# Tuning a helical minibinder against a Burkholderiales response regulator

A methionine on a loop, flanked by an arginine and lying near leucine-bearing helices, marks this site on a two-component response regulator from Burkholderiales. The sequence shown may be just one domain of the protein. All structures and outcomes here are model predictions, plausible but never checked by experiment.

Target: MQTPQRVLVIDDHPLFREGLFPLLRTLLPEANITGVGDVESALVMAKNTDGAVRLILVDLQLPRMSGLAAIGLLRQLQPDAPIAVVSGSEQQSDARAALAAGAQGFVPKSMRPPDMLHALRQVLEGGLEGGFYAPPSMAGAILGTAPRAGGGGTDEHGLTKRQHQVLARLCQGLSNKEIARDMNLTHNTVKTHISAIFKALNVMSRTQAIVEARLRGIVKD

Starting binder: SELMERERERIREIFEETDDPTERGIGLFLVLGWDTEEQAAAMARAYGLDVKEFVKQIKEVMKRLNQ

Here is the predicted structure of the unmutated complex.
Amino acid sequence: MQTPQRVLVIDDHPLFREGLFPLLRTLLPEANITGVGDVESALVMAKNTDGAVRLILVDLQLPRMSGLAAIGLLRQLQPDAPIAVVSGSEQQSDARAALAAGAQGFVPKSMRPPDMLHALRQVLEGGLEGGFYAPPSMAGAILGTAPRAGGGGTDEHGLTKRQHQVLARLCQGLSNKEIARDMNLTHNTVKTHISAIFKALNVMSRTQAIVEARLRGIVKD
Amino acid sequence: SELMERERERIREIFEETDDPTERGIGLFLVLGWDTEEQAAAMARAYGLDVKEFVKQIKEVMKRLNQ
């Protein structure tokens, strides 16, 4: 019997949790989905999980501890699990805080179910080595937090000069950390560039981005 | 063992009954089996506590538990 995939949903609103379960089962049909109403219970659950947690969804507003404060603790217990903030907030500042705290995406609860499914798929397929998901309405503001380096707008593929440099390194197999070190950028800046690259190439993962780049002739290897 | 289960139950009872962030932070640190200063510092930040003071309190608790 295979080790079950696990998803943790940390939200103190039972109806919202129940609404998420069908979406998550669409993405991960075999997953064991656990809903908890507070961070302390979630951390204990994450510690006691036998297999790797495949995805963690955390609300910003939780009893006794904010969801943002919890991300660092959750990461220590589940270092490889992608974490998305799912929030009733639509504030750009909350999305920036989620990025800074190490989340892989920011997903407003106001999203319609098909859009939320797409967002969660992006987070899951992107993993820790992908970009940061934010709704299209916020993407410009979030991408604007990255330092600007020379070069004007985008080319025919929708990529800036800096983004071409990041994409070349993705195609060489470098991790986000290695790209950040090689280009003297922060991890957050690299994630922002990768998110823009995925959007420009209309792909959902690092592997898809590499294939698409080669199909378009942007890179040779 | 029975002793481990009673200790876990005692910590859980304190944890569930207190609203004090320091006591909750200590309880959670112990329940998670954490033991480093970095982990204590992360816990203090998560609960909005003074990091140096919380780390000191964790060290005192760990000394008592290691008797």

At the start, the 67-residue binder laid Leu32, Trp34 and Ala46 over a hydrophobic strip including the target's Leu43, Val44, Leu73 and Leu77. Binder Arg24 and Tyr47 made polar contacts with target Glu40. All mutations below are in the binder.

## Trial 1: R24M, L28A, M43G

R24M, L28A and M43G together underperformed the starting design in silico by a wide margin, leaving no reliable pose. In helix 2, Arg24 had formed a salt bridge with target Glu40, and Leu28 had grazed Glu40, Leu43 and Val44. Met43 in helix 3 had brushed target Leu73. Lost charge, lost bulk and a helix-loosening glycine could each have contributed.

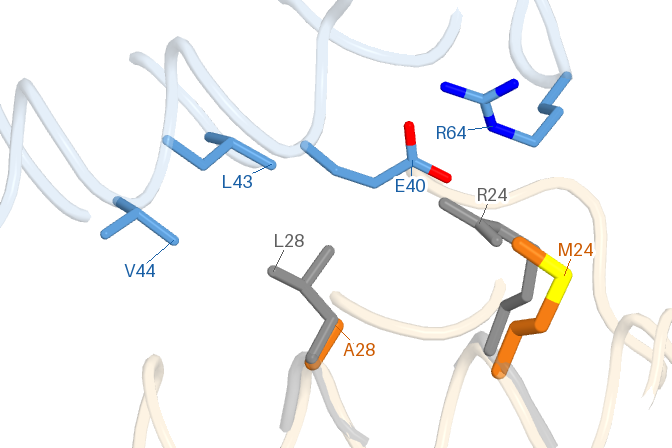
R24M and L28A overlaid on the earlier pose near target Glu40, Leu43, Val44 and Arg64, with old side chains gray, new ones orange and target residues blue. Dashes in these pictures mark polar contacts in a single prediction; the description keeps to bonds found in a majority of the models.

## Trial 2: Q39R, A42K, A46V

With Q39R, A42K and A46V, the binder badly underperformed in silico and could not be placed with confidence. In helix 3, Gln39 and Ala42 had lightly touched target Gln76, while Ala46 sat against target Met65, Ala69 and Leu73. Larger side chains may have crowded this face.

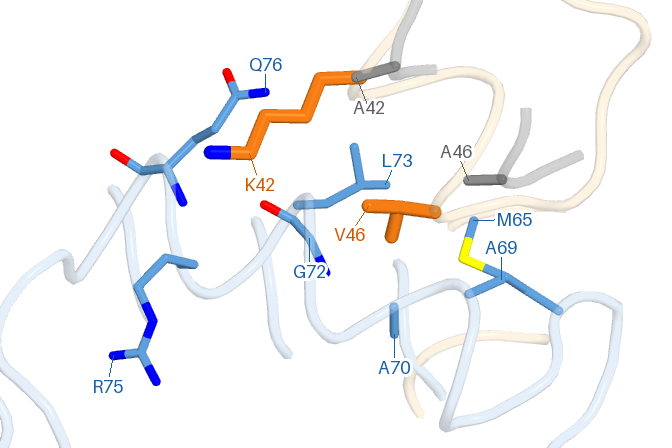
A46V and A42K on the earlier pose, near target Met65, Ala69, Leu73 and Gln76.

## Trial 3: V31Q, M43F

V31Q plus M43F also underperformed heavily in silico, with no dependable pose. Val31 in helix 2 had only skimmed target Val44 and Lys47, as Met43 had Leu73. Such light contacts do not explain the loss.

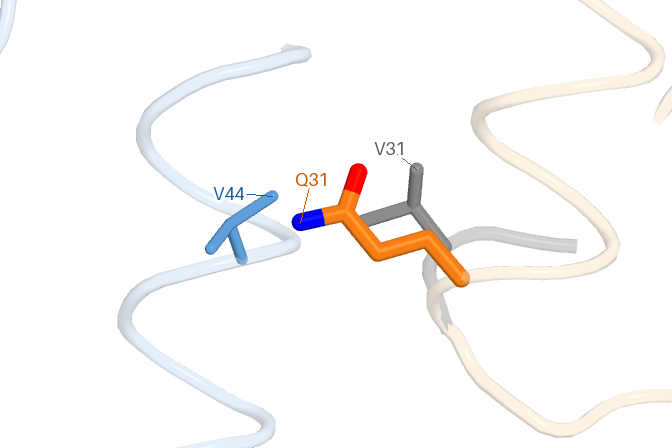
V31Q beside target Val44.

## Trial 4: R24K, Q39E, A46S

Combining R24K, Q39E and A46S gave a variant that greatly underperformed in silico, its placement uncertain. Lysine kept the charge that had paired with target Glu40 but changed its geometry. Glutamate added charge near target Gln76, and serine put a hydroxyl where Ala46 had met nonpolar side chains. Their effects could not be separated.

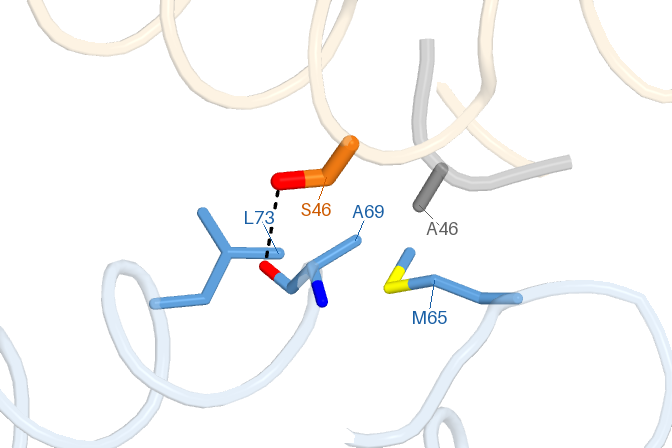
A46S with target Met65, Ala69 and Leu73.

## Trial 5: M43F, A46W

The pair M43F and A46W underperformed severely in silico and yielded no convincing complex. Both original residues had faced target Leu73 from helix 3, where there was probably too little room for the aromatic rings.

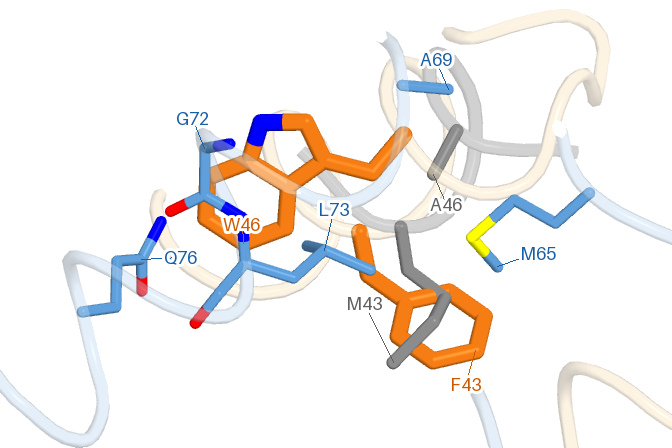
A46W and M43F on the earlier pose, near target Met65, Ala69, Gly72, Leu73 and Gln76.

## Trial 6: D35N, Y47F

D35N with Y47F outperformed the starting design in silico by a wide margin and became the current lead. Loop residue 35 made no lasting target contact in either form. In helix 3, Phe47 still rested on target Met65 but lacked the hydroxyl that had hydrogen-bonded to Glu40.

The pose shifted. Binder Arg24 left both Glu40 and the like-charged Arg64, and binder Phe15 left Glu40. In helix 1, Met4 gained target Val44 and Met45, while Glu7 formed a salt bridge with target Lys47. Dropping the hydroxyl may have allowed this rearrangement, but neither mutation was tested alone.

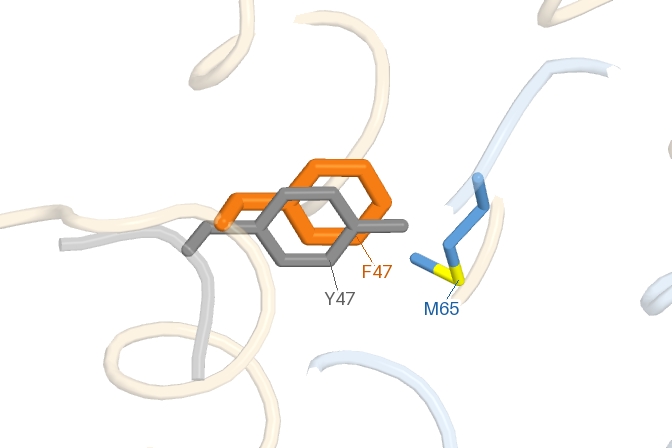
Y47F beside target Met65, with the old binder overlaid on the new pose.

## Trial 7: E7N, L32E

E7N and L32E left the binder underperforming the current lead drastically in silico, without a trustworthy pose. Glu7 had engaged target Val44, Lys47 and Asn48, and neutral asparagine could not replace its salt bridge. Leu32 in helix 2 had grazed target Leu43 and Lys47, so glutamate may also have brought charge against a nonpolar patch.

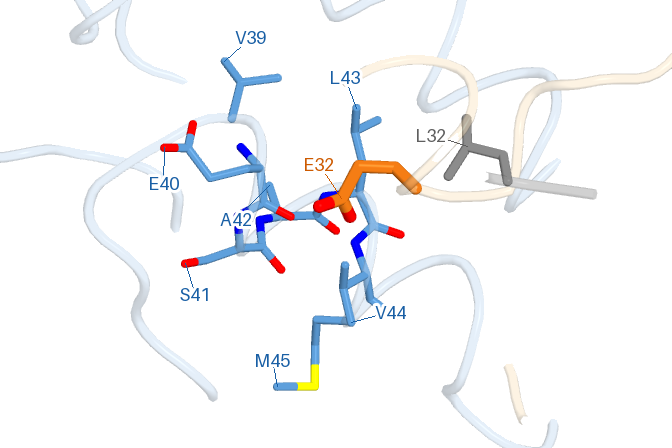
L32E on the earlier pose, near target Glu40, Leu43 and Val44.

## Trial 8: I11R, L32R, F47M

The set I11R, L32R and F47M underperformed sharply in silico, and no pose was convincing. Ile11 in helix 1 had leaned on target Glu40, Leu32 had brushed Leu43, and Phe47 had covered Met65. Swapping hydrophobic residues for arginines, and a ring for a flexible chain, plausibly loosened the fit.

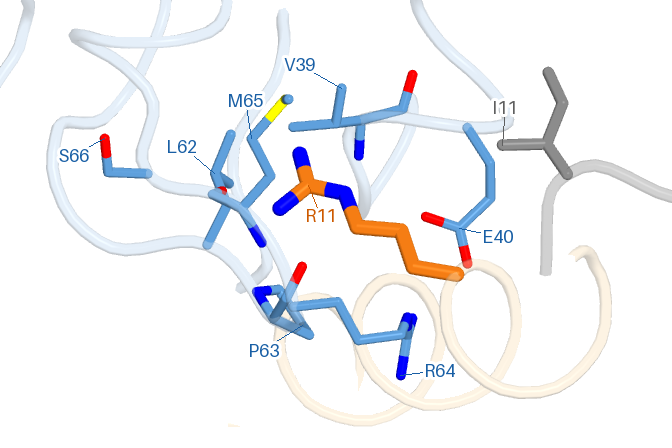
I11R on the earlier pose, near target Glu40, Arg64 and Met65.

## Trial 9: A42E

On its own, A42E underperformed the current lead in silico by a long way. Ala42 had lain against target Gln76, and glutamate kept that contact while also reaching Gly72. The added contact did not help, perhaps because a carboxylate was pressed against the target helix without a positive partner.

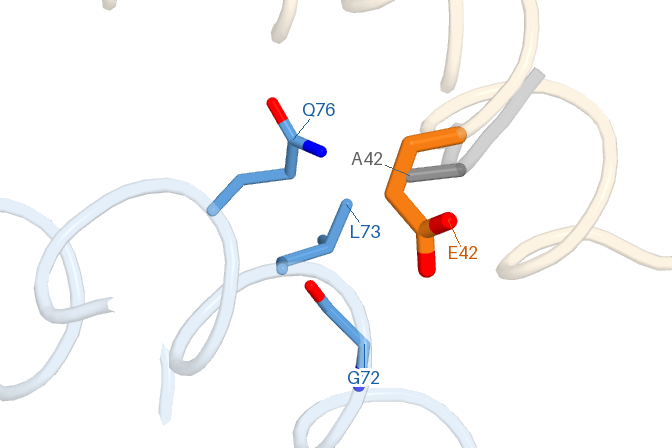
A42E with target Gly72, Leu73 and Gln76.

## Trial 10: W34F

W34F outperformed the current lead in silico and replaced it. Trp34, in the loop between helices 2 and 3, had covered target Leu73, Gln76 and Leu77. Phenylalanine gave up Leu73, but binder Phe15, Leu32 and Gln39 settled against target Met65, Leu43 and Gln76, respectively. The smaller ring may have let the helices seat more closely.

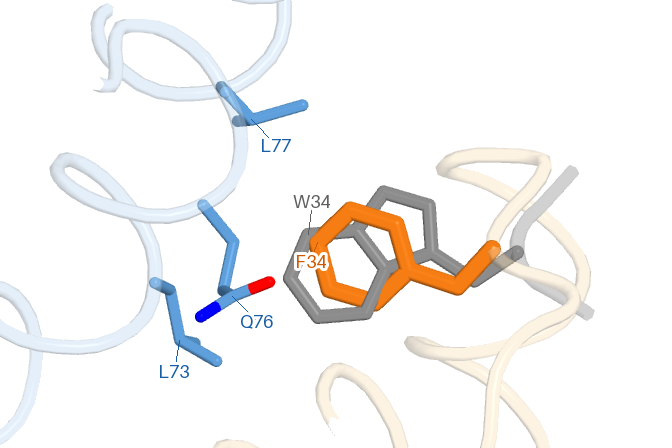
W34F with target Leu73, Gln76 and Leu77.

## Trial 11: R24Q, G27K, R45K

Together, R24Q, G27K and R45K outperformed the current lead in silico, and all were carried forward. Positions 24 and 27 in helix 2 had no persistent target contact before or after, and Lys45 in helix 3 gained only a glancing touch on target Leu215. The contacts leave the gain unexplained, although replacing glycine could have steadied the helix.

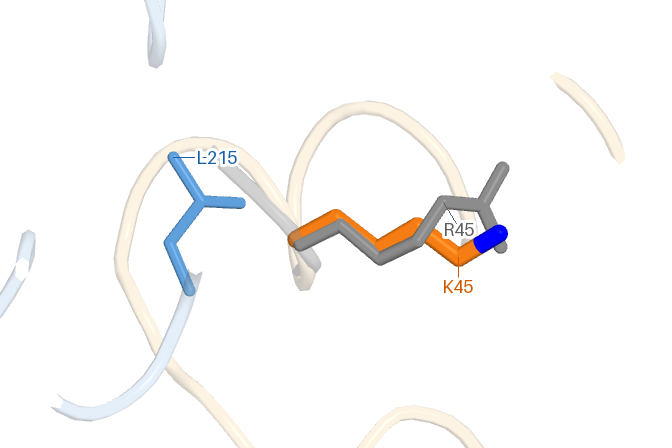
R45K near target Leu215, with the old binder overlaid on the new pose.

## Trial 12: V31P, F47H

A variant carrying V31P and F47H underperformed steeply in silico and had no credible pose. Val31 had just reached target Lys47, and proline there could have distorted helix 2. Histidine offered target Met65 a more polar ring than Phe47 had.

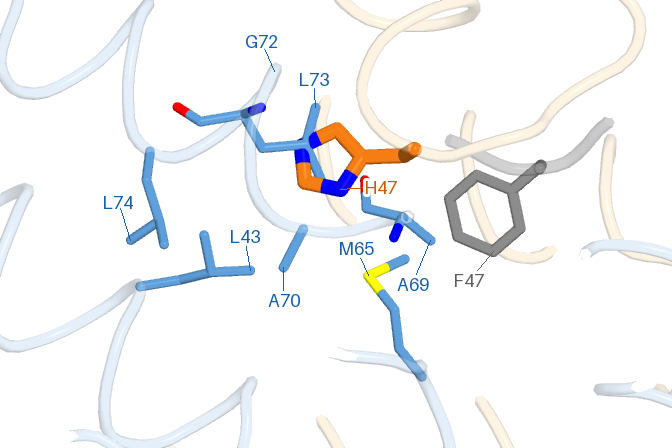
F47H on the earlier pose, near target Leu43, Met65, Ala69 and Leu73.

## Trial 13: E7Q, A46Q

E7Q with A46Q heavily underperformed the current lead in silico. Gln7 kept the hydrogen bond to target Asn48 but lost Val44 and the Lys47 salt bridge. Gln46 traded target Leu73 for Ala69, Gly72 and a hydrogen bond to the Leu68 backbone. Binder Arg12 also lost its salt bridge to target Asp38, and new contacts elsewhere apparently did not compensate.

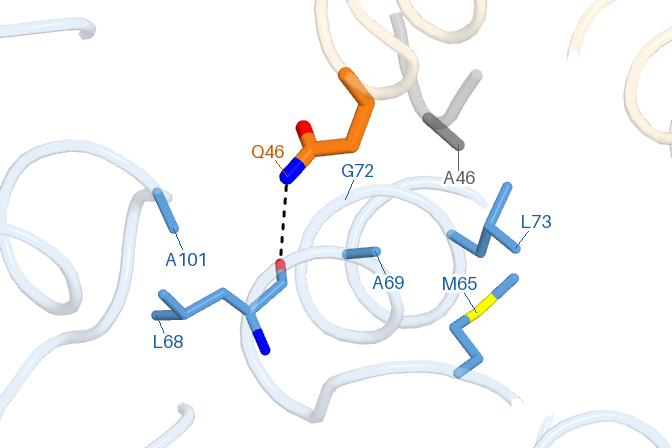
A46Q with target Met65, Leu68, Ala69, Gly72 and Leu73.

## Trial 14: M4F, A46I

Introducing M4F and A46I made the binder underperform greatly in silico. Phe4 retained target Val44 and Met45 but lost Asn48, while Ile46 added Ala69 and Gly72 to its Leu73 contact. Binder Arg12 lost its salt bridge with target Glu40, and binder Leu28 left Leu43. The added bulk may have nudged the helices out of place.

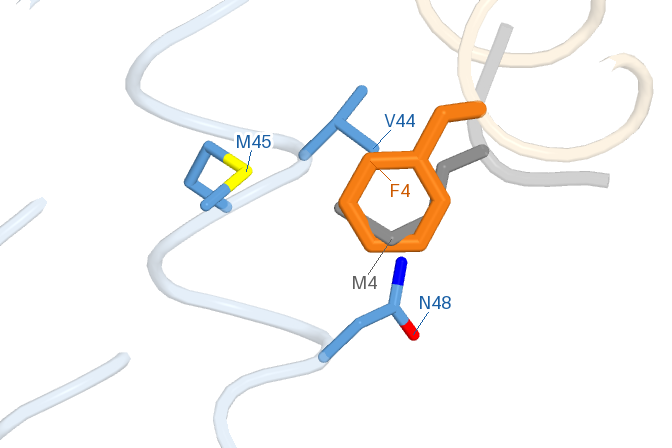
M4F with target Val44, Met45 and Asn48.

## Trial 15: M4I, E16D, K45R

M4I, E16D and K45R roughly matched the current lead in silico and were not kept. Like Phe4, Ile4 held target Val44 and Met45 without Asn48. Asp16 in helix 1 dropped a faint contact with target Arg64, and Arg45 grazed Leu215 as lysine had. This tolerance hints that position 46 mattered more than the lost Asn48 contact in trial 14.

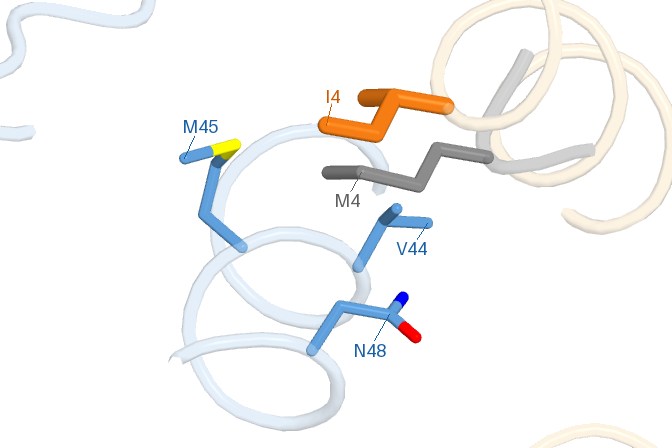
M4I with target Val44, Met45 and Asn48.

## Trial 16: A46W

Tested alone, A46W underperformed in silico by a large margin. Tryptophan met target Gly72 instead of Leu73, and the pose moved. Binder Leu28 came off target Leu43, and binder Glu38 off Gln76, suggesting that the ring had wedged the surfaces apart.

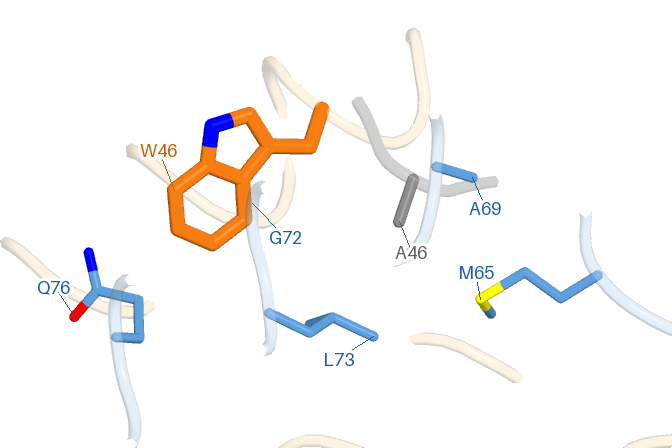
A46W with target Met65, Ala69, Gly72, Leu73 and Gln76.

## Trial 17: Q39N

Q39N underperformed the current lead in silico. Gln39 had packed against target Gln76, whereas the shorter asparagine hydrogen-bonded to it. On a site probably open to water, that bond may have been worth less than the packing.

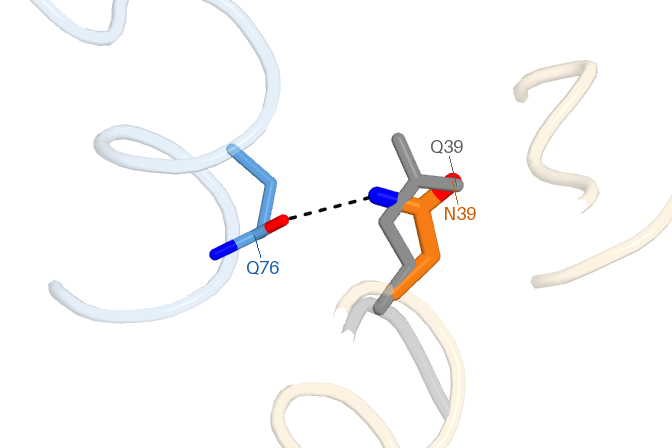
Q39N beside target Gln76.

## The final design

The design from trial 11 was best overall, carrying R24Q, G27K, W34F, D35N, R45K and Y47F. It far outperformed the start in silico, with a confidently predicted interface.

Final binder: SELMERERERIREIFEETDDPTEQGIKLFLVLGFNTEEQAAAMAKAFGLDVKEFVKQIKEVMKRLNQ

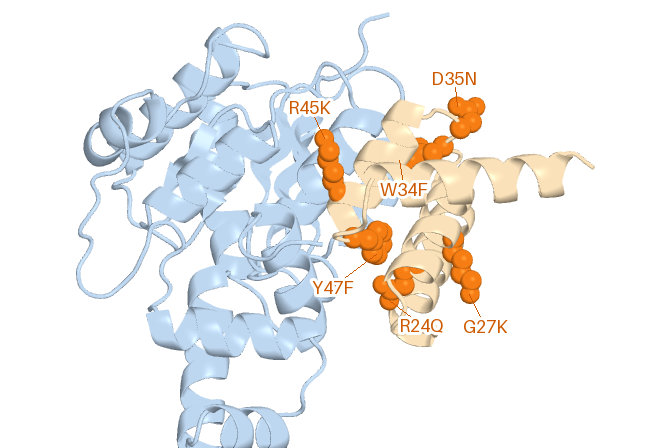
The final complex, with the target pale blue, the binder pale orange and side chains that differ from the start shown as orange spheres.

## What this target wants

The predictions favor a hydrophobic center with modestly sized side chains: binder Phe15 and Phe47 on target Met65, Leu28 and Leu32 on Leu43, and Met43 and Ala46 on Leu73. At binder position 34, phenylalanine suited target Gln76 and Leu77 better than tryptophan, and at 39, glutamine suited Gln76 better than asparagine.

Along helix 1, they favor a nonpolar residue at position 4 over target Val44 and Met45, with methionine or isoleucine both appearing acceptable. Complementary charges completed the modelled interface, with binder Glu7 facing target Lys47 and binder Arg12 facing Asp38 and Glu40.

The clearest things to avoid are tryptophan at binder position 46 and glutamate at 42, each costly on its own. Every variant that replaced Ala46, neutralized Glu7 or put a charge at 32 also fared much worse, though mostly alongside other mutations. Extra contacts and hydrogen bonds did not by themselves improve the predicted fit.